Shaping a minibinder for a Listeria SMI1/KNR4 family protein

The target is an SMI1/KNR4 family protein from Listeria, or possibly one domain of it. The site is a surface of loops bordered by a helix and strands, and the binder is a three-helix protein of 63 residues. All structures here are computed, and every effect on binding is a judgment drawn from a modelled interface, not a measurement.

Target sequence: MSSYIWKQILHEVEKSLDDTQSCINPPASNSQIYLLEQTLNCSLPGTFKEYLLTFNGQRLVNTYPYTPFLGVHYFLSSKDIIEIWTTMNTLFNREEPLEWIEENKIKSVIWSDKWIPFTDFESQQRLILDLNPGKNGISGQIFLYHSGMDYQEIVADSFEEFSLNILKRLQEKDYATTDHIIRFNDDYI

Starting binder: RRFSEIWDEIFSNNPELQRAFREFQAAKEELPRNGGGEGSKEAALAAYRAYKEVMRELFREAR

Predicted complex (target, then binder):
């Protein structure tokens, strides 16, 4: 399912942007997925593993202000996920509490070792695959993490829902192309 | 407006935010080199708290 969705996403992006093939990594190997799960000490959703086996994030190039793809967010490879997660997990105490919460979908903590970043925007924003949600959340939910802020935002109830929403907007042409990236009109990325 | 556009505008216009954010990023980058030793972690947490205070003032007041 996820591999089919992401093959279609990549096809739609290629139709709209130049040089996207040179900006993406080869698919992740099963060995890279195994290393990722062992490092994170968790089992990833099948849909997320299928995604990495289809699209293992972007490759940095020094040709534009943004690496050409979807929005301003840089989609992380399995290697980049490990590096960012390890840094954040080393920096913060596991599940150090925060004082605010209006919604219980996302735990009120500074950081959790079950928050799996899969995008990056200038080290300030990251999309997170959340494998340990708050009381009213859903395991596998997607939220937008804001560095240095207490407020975090639910984006989708699953990685598949997140992926289908992207594909739908691409197919409906509900975007512009500027600065060599696809810009959705009301997106998180 | 997208948050990324708001962030870029505020960041480019605020030298205190630029300094605090860059100091935090630099301190985070040192964590892997030192294996997460106590000195490196303490420096990164101090930089984080300084950055968070600037963020709290700028974004809560911009609300």
């Amino acid at each position: 399912m996820s591999s089919y969705i992401w093959k279609q996403i990549l096809h739609e992006v290629e139709k709209s942007l130049d040089d996207t093939q040179s900006c993406i990594n080869p698919p992740a190997s099963n060995s890279q997925i195994y290393l990722l799960e062992q490092t994170l000490n968790c089992s990833l959703p099948g849909t997320f593993k299928e995604y990495l086996l289809t699209f293992n994030g972007q490759r940095l190039v020094n040709t534009y202000p943004y690496t050409p793809f979807l929005g301003v967010h840089y989609f992380l490879s399995s290697k980049d996920i490990i590096e960012i997660w390890t840094t954040m997990n080393t920096l913060f105490n596991r599940e150090e509490p925060l004082e605010w919460i209006e919604e219980n979908k996302i735990k009120s903590v500074i950081w959790s070792d079950k928050w799996i970043p899969f995008t990056d925007f200038e080290s300030q924003q990251r999309l997170i695959l959340d494998l340990n949600p708050g009381k009213n959340g859903i395991s596998g939910q997607i939220f937008l993490y804001h560095s240095g802020m207490d407020y975090q935002e639910i984006v989708a109830d699953s990685f598949e829902e997140f992926s289908l929403n992207i594909l739908k907007r691409l197919q409906e042409k509900d975007y512009a192309t500027t600065d060599h990236i696809i810009r959705f009109n009301d997106d998180y990325i | 407006r997208r948050f990324s556009e708001i962030w870029d505008e505020i960041f480019s216009n605020n030298p205190e935010l630029q300094r605090a954010f860059r100091e935090f990023q630099a301190a985070k980058e040192e964590l892997p080199r030192n294996g997460g030793g106590e000195g490196s972690k303490e420096a990164a947490l101090a930089a984080y708290r300084a950055y968070k205070e600037v963020m709290r003032e700028l974004f809560r007041e911009a609300r």

Mutations are always in the binder, and target residues are marked as such. Each trial is compared with the parent sequence, the best design up to that point.

1. Is binding impaired by Phe3Gln with Leu45Ser? Prediction: yes, severely. Phe3 in helix 1 packs on target Gln125 and His146, and Leu45 in helix 3 on target Leu91 and Phe92. With these polar replacements the binder sits differently: Gln3 moves to target Ser147–Met149, and Ser45 hydrogen-bonds to the backbone of target Asn62 and Tyr64. The new bonds apparently cannot replace the hydrophobic anchors, and the parent stays.

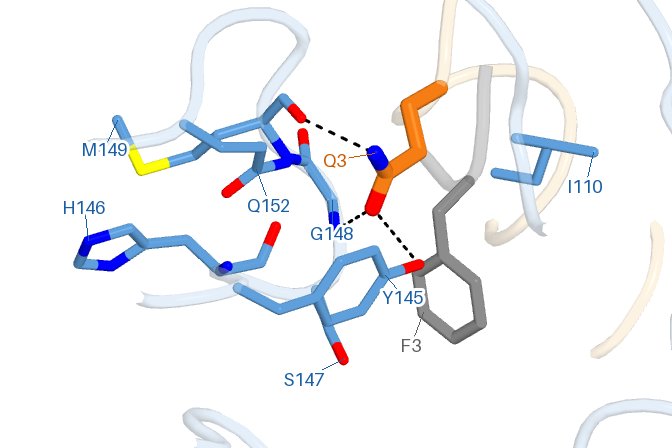
Phe3Gln near target His146 and Ser147–Met149, with the old binder laid onto the new pose; the old side chain is gray, the new one orange and the target's residues blue. Each close-up shows one of several predicted models, with close polar atoms joined by dashes; the text goes by what most predictions agree on, which may be fewer bonds.

2. What do Phe3Leu and Asp8Asn do to affinity for the target? Prediction: they raise it. The pose shifts, and Leu3 nestles against target His146, Tyr151, Gln152 and Glu153. Asp8 lies near the like-charged target Glu122, whereas neutral Asn8 hydrogen-bonds to target Gln125. Binder Ser4 and Trp7 leave target Phe121 for target Glu153 and His146, respectively. Better fit and less repulsion may both contribute, and both mutations enter the parent sequence.

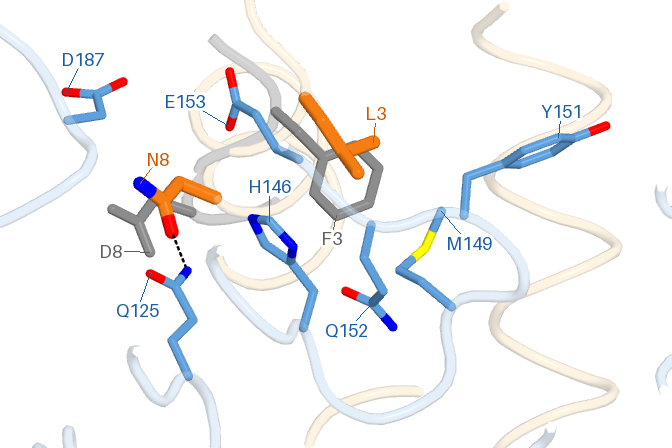
Phe3Leu and Asp8Asn with target Gln125, His146, Tyr151 and Glu153, the old binder laid onto the new pose.

3. Does the variant with Phe11Tyr, Phe21Tyr, Arg56Ser and Phe59Leu outperform the parent in binding? Prediction: no, it falls far short. Tyr21 in helix 2 adds hydrogen bonds to the backbone of target Glu122–Gln124, and Leu59 still touches target Met149. However, Tyr11 loses its hold on target Gln124, and Ser56 gives up arginine's salt bridge to target Asp150 and packing on target Trp100. These losses may outweigh the gains, and the set is dropped.

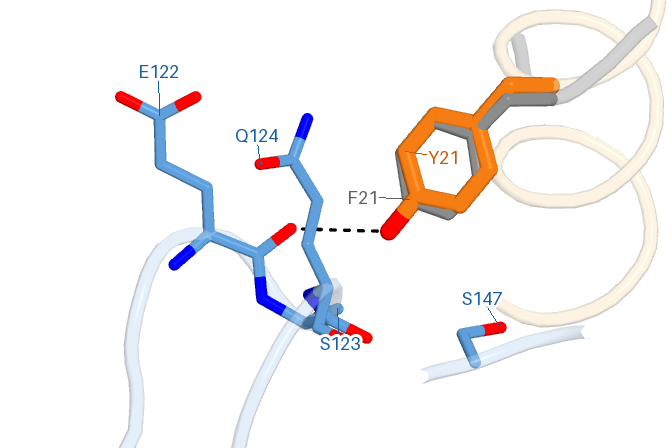
Phe21Tyr beside target Glu122, Ser123 and Gln124.

4. In the model, do Arg2Ile, Phe21Leu, Gly36Met and Lys52Asn tighten or loosen the complex? Prediction: they loosen it greatly. The variant has no reliable placement, so only the parent's contacts offer clues. Arg2, ahead of helix 1, pairs with target Asp186, and Lys52 in helix 3 with target Asp150. Phe21 rests on target Ser123 and Gln124, while loop residue Gly36 only grazes target Thr90. Removing positive charges that face acids is a plausible cause, and the parent stays.

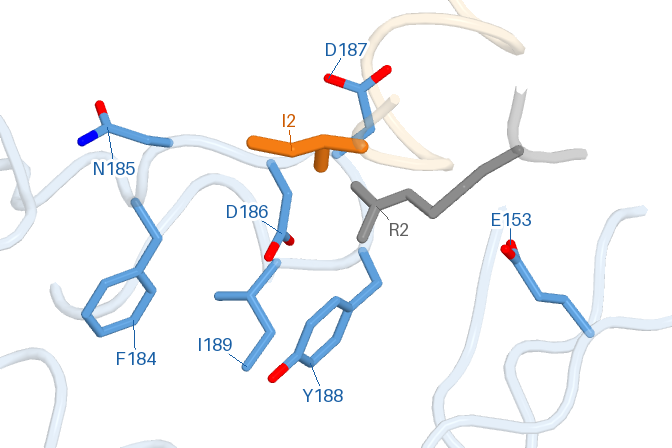
Arg2Ile near target Glu153, Asp186 and Asp187, the variant laid onto the earlier pose.

5. Do Leu3Thr and Lys52Leu affect how the binder binds? Prediction: they seem to, as binding weakens sharply. No dependable pose emerges. Threonine offers less nonpolar surface to the pocket by target His146 and Tyr151. Leucine cannot reproduce lysine's salt bridge or its hydrogen bonds to the backbone of target Gly148 and Met149. Either change could be responsible, and neither is kept.

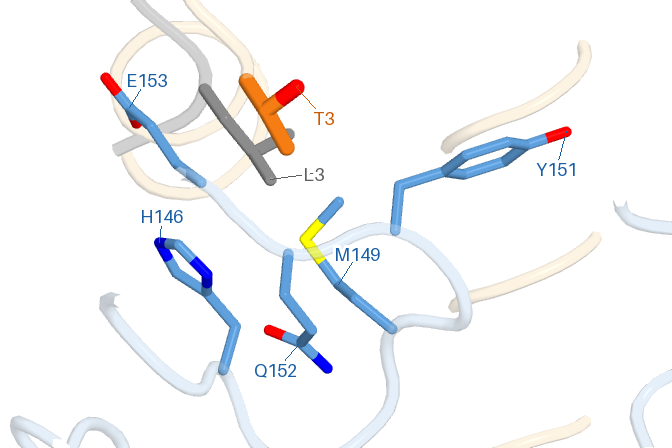
Leu3Thr among target His146, Met149, Tyr151, Gln152 and Glu153.

6. Is binding impaired by Phe11Leu, Gln25Glu, Lys28Ile and Tyr48Asp? Prediction: yes, heavily, and the binder's position becomes uncertain. In the parent, Phe11 contacts target Gln124, Gln25 hydrogen-bonds to target Ser123, and Lys28 rests on target Thr87 near the like-charged target Arg126. Tyr48 in helix 3 packs on target Phe92, where a small charged aspartate seems especially ill suited. That suspicion is not tested alone, and the parent stays.

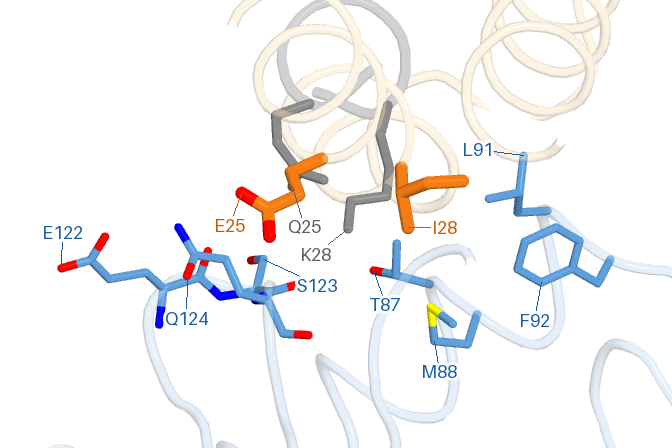
Lys28Ile and Gln25Glu near target Thr87, Leu91, Glu122 and Ser123, the variant laid onto the earlier pose.

7. What do Ala44Met and Tyr51Trp do to affinity? Prediction: they reduce it greatly, leaving no trustworthy pose. In helix 3, Ala44 just brushes target Leu91, while Tyr51 lies against target Ser147 and Gly148 and hydrogen-bonds to the backbone there. Both replacements are bulkier, so crowding is a reasonable guess. The pair is discarded.

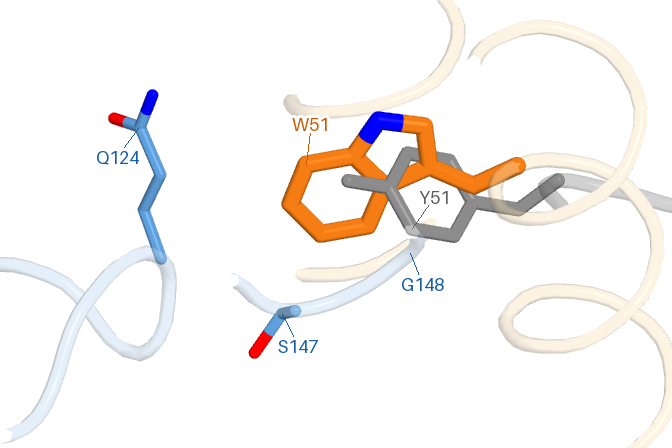
Tyr51Trp beside target Gln124, Ser147 and Gly148.

8. Does the variant with Phe21His, Tyr51Phe, Met55Val and Phe59Tyr outperform the parent in binding? Prediction: yes, it does. His21 keeps the packing on target Ser123 and Gln124 and adds a hydrogen bond to the backbone of the former. Phe51 loses its hydrogen bond but stays on target Ser147 and Gly148. Val55 now reaches target Gly148 as well as Met149, and Tyr59 extends from target Met149 to Tyr151. Helix 3 seems to fit this loop more closely, though no single mutation can take the credit. All four join the parent sequence.

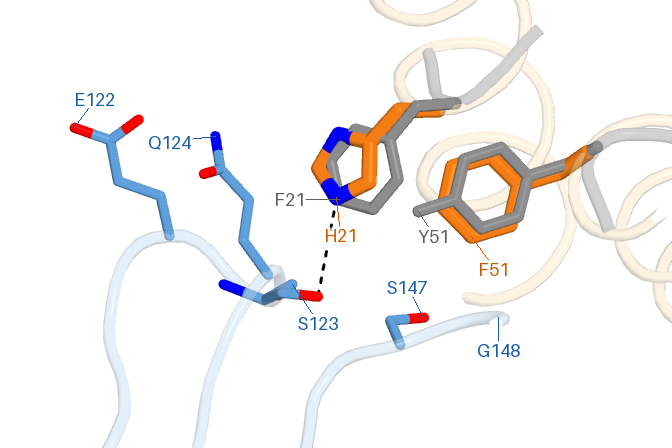
Phe21His and Tyr51Phe with target Ser123, Gln124, Ser147 and Gly148.

9. In the model, do Trp7Tyr and Lys41Arg tighten or loosen the complex? Prediction: neither; it is about unchanged. Tyr7 retains tryptophan's packing on target Gln124, His146 and Met149 and adds hydrogen bonds to the target backbone. Arg41 bonds to target Thr90 as lysine does, and also to target Leu91 and Asn93. Binder Lys52 and Val55 each lose a contact with target Gly148, perhaps offsetting the gains. The parent stays.

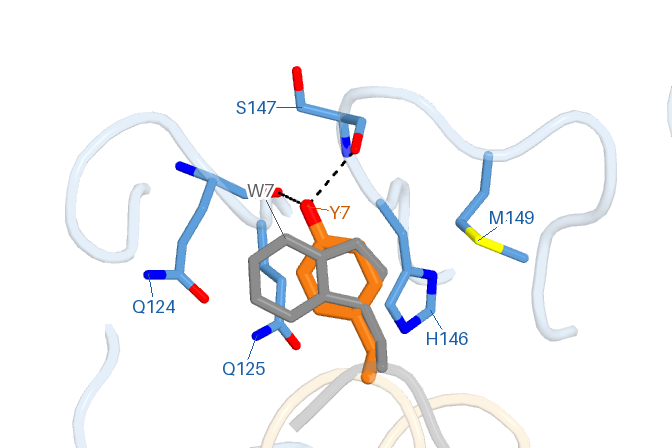
Trp7Tyr among target Gln124, Gln125, His146, Ser147 and Met149.

10. Do Tyr48Met and Lys52Tyr affect how the binder binds? Prediction: they seem to, as binding weakens drastically. The model cannot place the variant reliably. Methionine lacks the ring that Tyr48 sets against target Phe92, Ile110 and Gly148, and tyrosine lacks the charge that Lys52 offers target Asp150. Either loss might unseat helix 3, and neither mutation is kept.

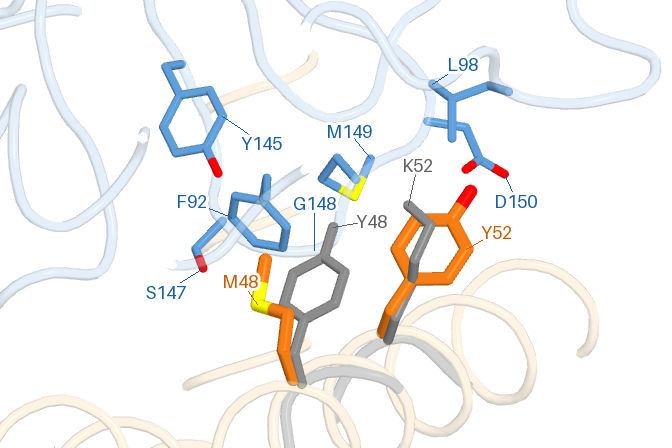
Lys52Tyr and Tyr48Met near target Phe92, Gly148 and Asp150, the variant laid onto the earlier pose.

11. Is binding impaired by Ser4Lys and Lys28Ile? Prediction: no, it is preserved. Position 4 trades hydrogen bonds to target Glu153 for packing on target Leu144 and a salt bridge to target Asp187. Ile28 removes the charge near target Arg126 but scarcely reaches target Thr87, and binder Leu31 slips off target Leu91. The exchanges appear to balance, so the parent stays.

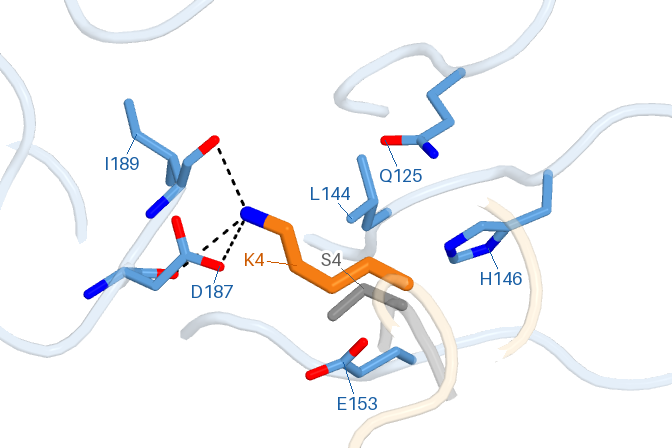
Ser4Lys near target Leu144, Glu153 and Asp187.

12. What do Phe11Tyr and Phe24Tyr do to affinity? Prediction: they leave it about the same. The rings still pack on target Gln124 and Leu91, respectively, and the added hydroxyls find no target partner. Phe11Tyr is therefore tolerable here, which suggests it is not the sole cause of the decline in trial 3. The parent is retained.

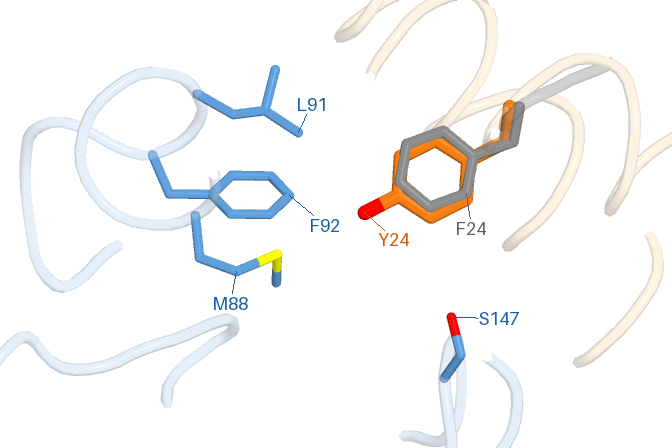
Phe24Tyr beside target Met88, Leu91 and Phe92.

13. Does the variant with Leu3Tyr, His21Thr, Phe51Asn and Val55Asn outperform the parent in binding? Prediction: no, it does far worse and has no convincing pose. Tyrosine may crowd the pocket by target His146, and threonine may be too short to bond to target Ser123. The asparagines put polar groups where Phe51 and Val55 cover target Ser147–Met149. The causes cannot be separated, and the set is dropped.

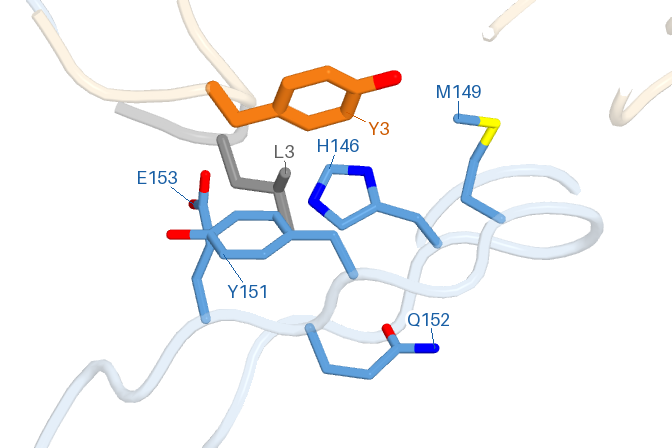
Leu3Tyr among target His146, Met149, Tyr151, Gln152 and Glu153.

14. In the model, do Gln25Asp and Tyr48Phe tighten or loosen the complex? Prediction: neither, to any clear degree. The shorter Asp25 loses the hydrogen bond to target Ser123 and makes only glancing contact. Phe48 lets go of target Gly148 but keeps target Phe92 and Ile110, suggesting that the ring matters more than the hydroxyl. The parent stays.

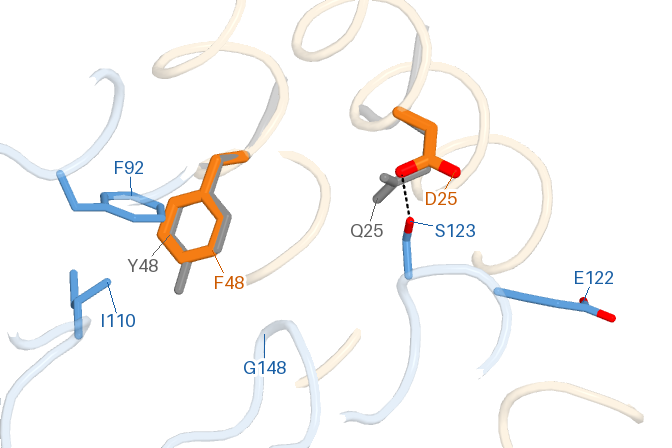
Tyr48Phe and Gln25Asp with target Phe92, Ile110, Glu122 and Ser123.

15. Do Arg2Gln, Ser4Gly, Asn8Ser and His21Gln affect how the binder binds? Prediction: they seem to, as binding weakens greatly and the pose becomes uncertain. Gln2 cannot form arginine's salt bridges to target Glu153, Asp186 and Asp187. Gly4 lacks a hydroxyl for target Glu153 and may destabilize helix 1. The parent's hydrogen bonds from Asn8 to target Gln125 and from His21 to target Ser123 are also at risk. None of these mutations is kept.

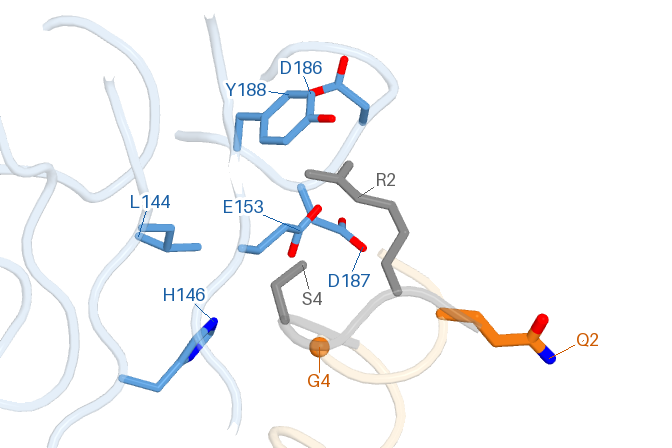
Arg2Gln and Ser4Gly near target Glu153, Asp186 and Asp187.

16. Is binding impaired by Arg2Ile and Lys52His? Prediction: yes, severely, with no credible pose. Isoleucine is uncharged and histidine is mostly so, which probably leaves the acids around target Asp186 and Asp150 without these partners. Their separate shares are unknown, and the parent stays.

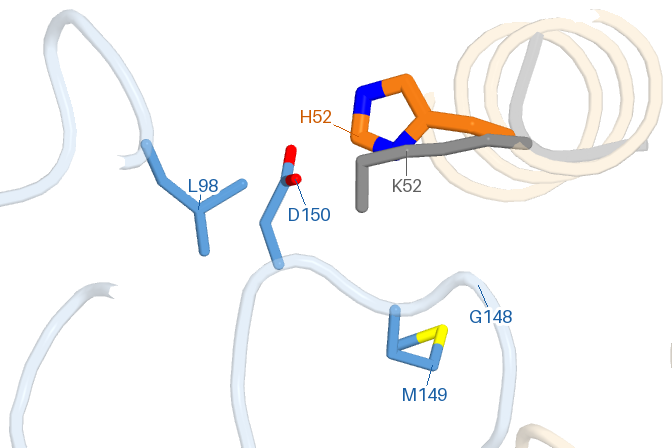
Lys52His near target Gly148, Met149 and Asp150, the variant laid onto the earlier pose.

The best design overall comes from trial 8 and carries Phe3Leu, Asp8Asn, Phe21His, Tyr51Phe, Met55Val and Phe59Tyr. It is predicted to bind far better than the start, with a confidently modelled interface.

Final binder: RRLSEIWNEIFSNNPELQRAHREFQAAKEELPRNGGGEGSKEAALAAYRAFKEVVRELYREAR

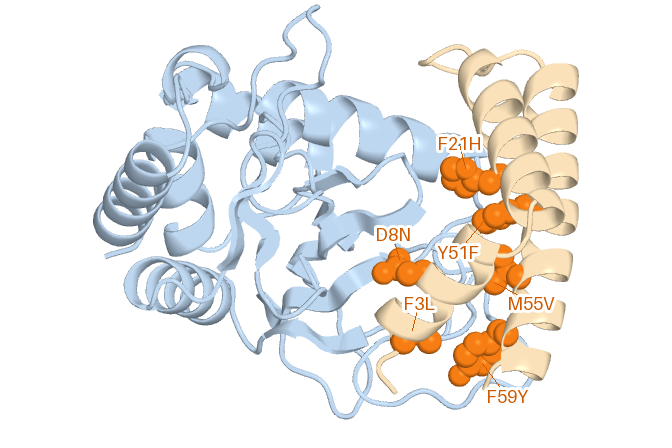
The whole final complex, with the target pale blue, the binder pale orange and the side chains that differ from the start as orange spheres.

What does this target want from a binder? The predictions favor nonpolar cover for its His146–Tyr151 stretch, supplied by binder Leu3, an aromatic residue at 7, Phe51, Val55 and Tyr59. They also favor hydrophobic packing around target Leu91 and Phe92, from binder Leu45 and aromatic rings at 24 and 48. Neutral hydrogen-bonding residues, binder Asn8 and His21, suit target Gln125 and Ser123.

Positive charge is favored at binder positions 2, 52 and 56, facing target Glu153, Asp186, Asp187 and Asp150. Every variant that replaces one of these is predicted to bind far worse, though each carries other mutations too. Binder positions 4, 25, 28 and 41 look more forgiving. The predictions argue against polar replacements for the hydrophobic anchors, added bulk at 44 and 51 together, an acid at 8, and counting on extra hydrogen bonds alone to improve the interface.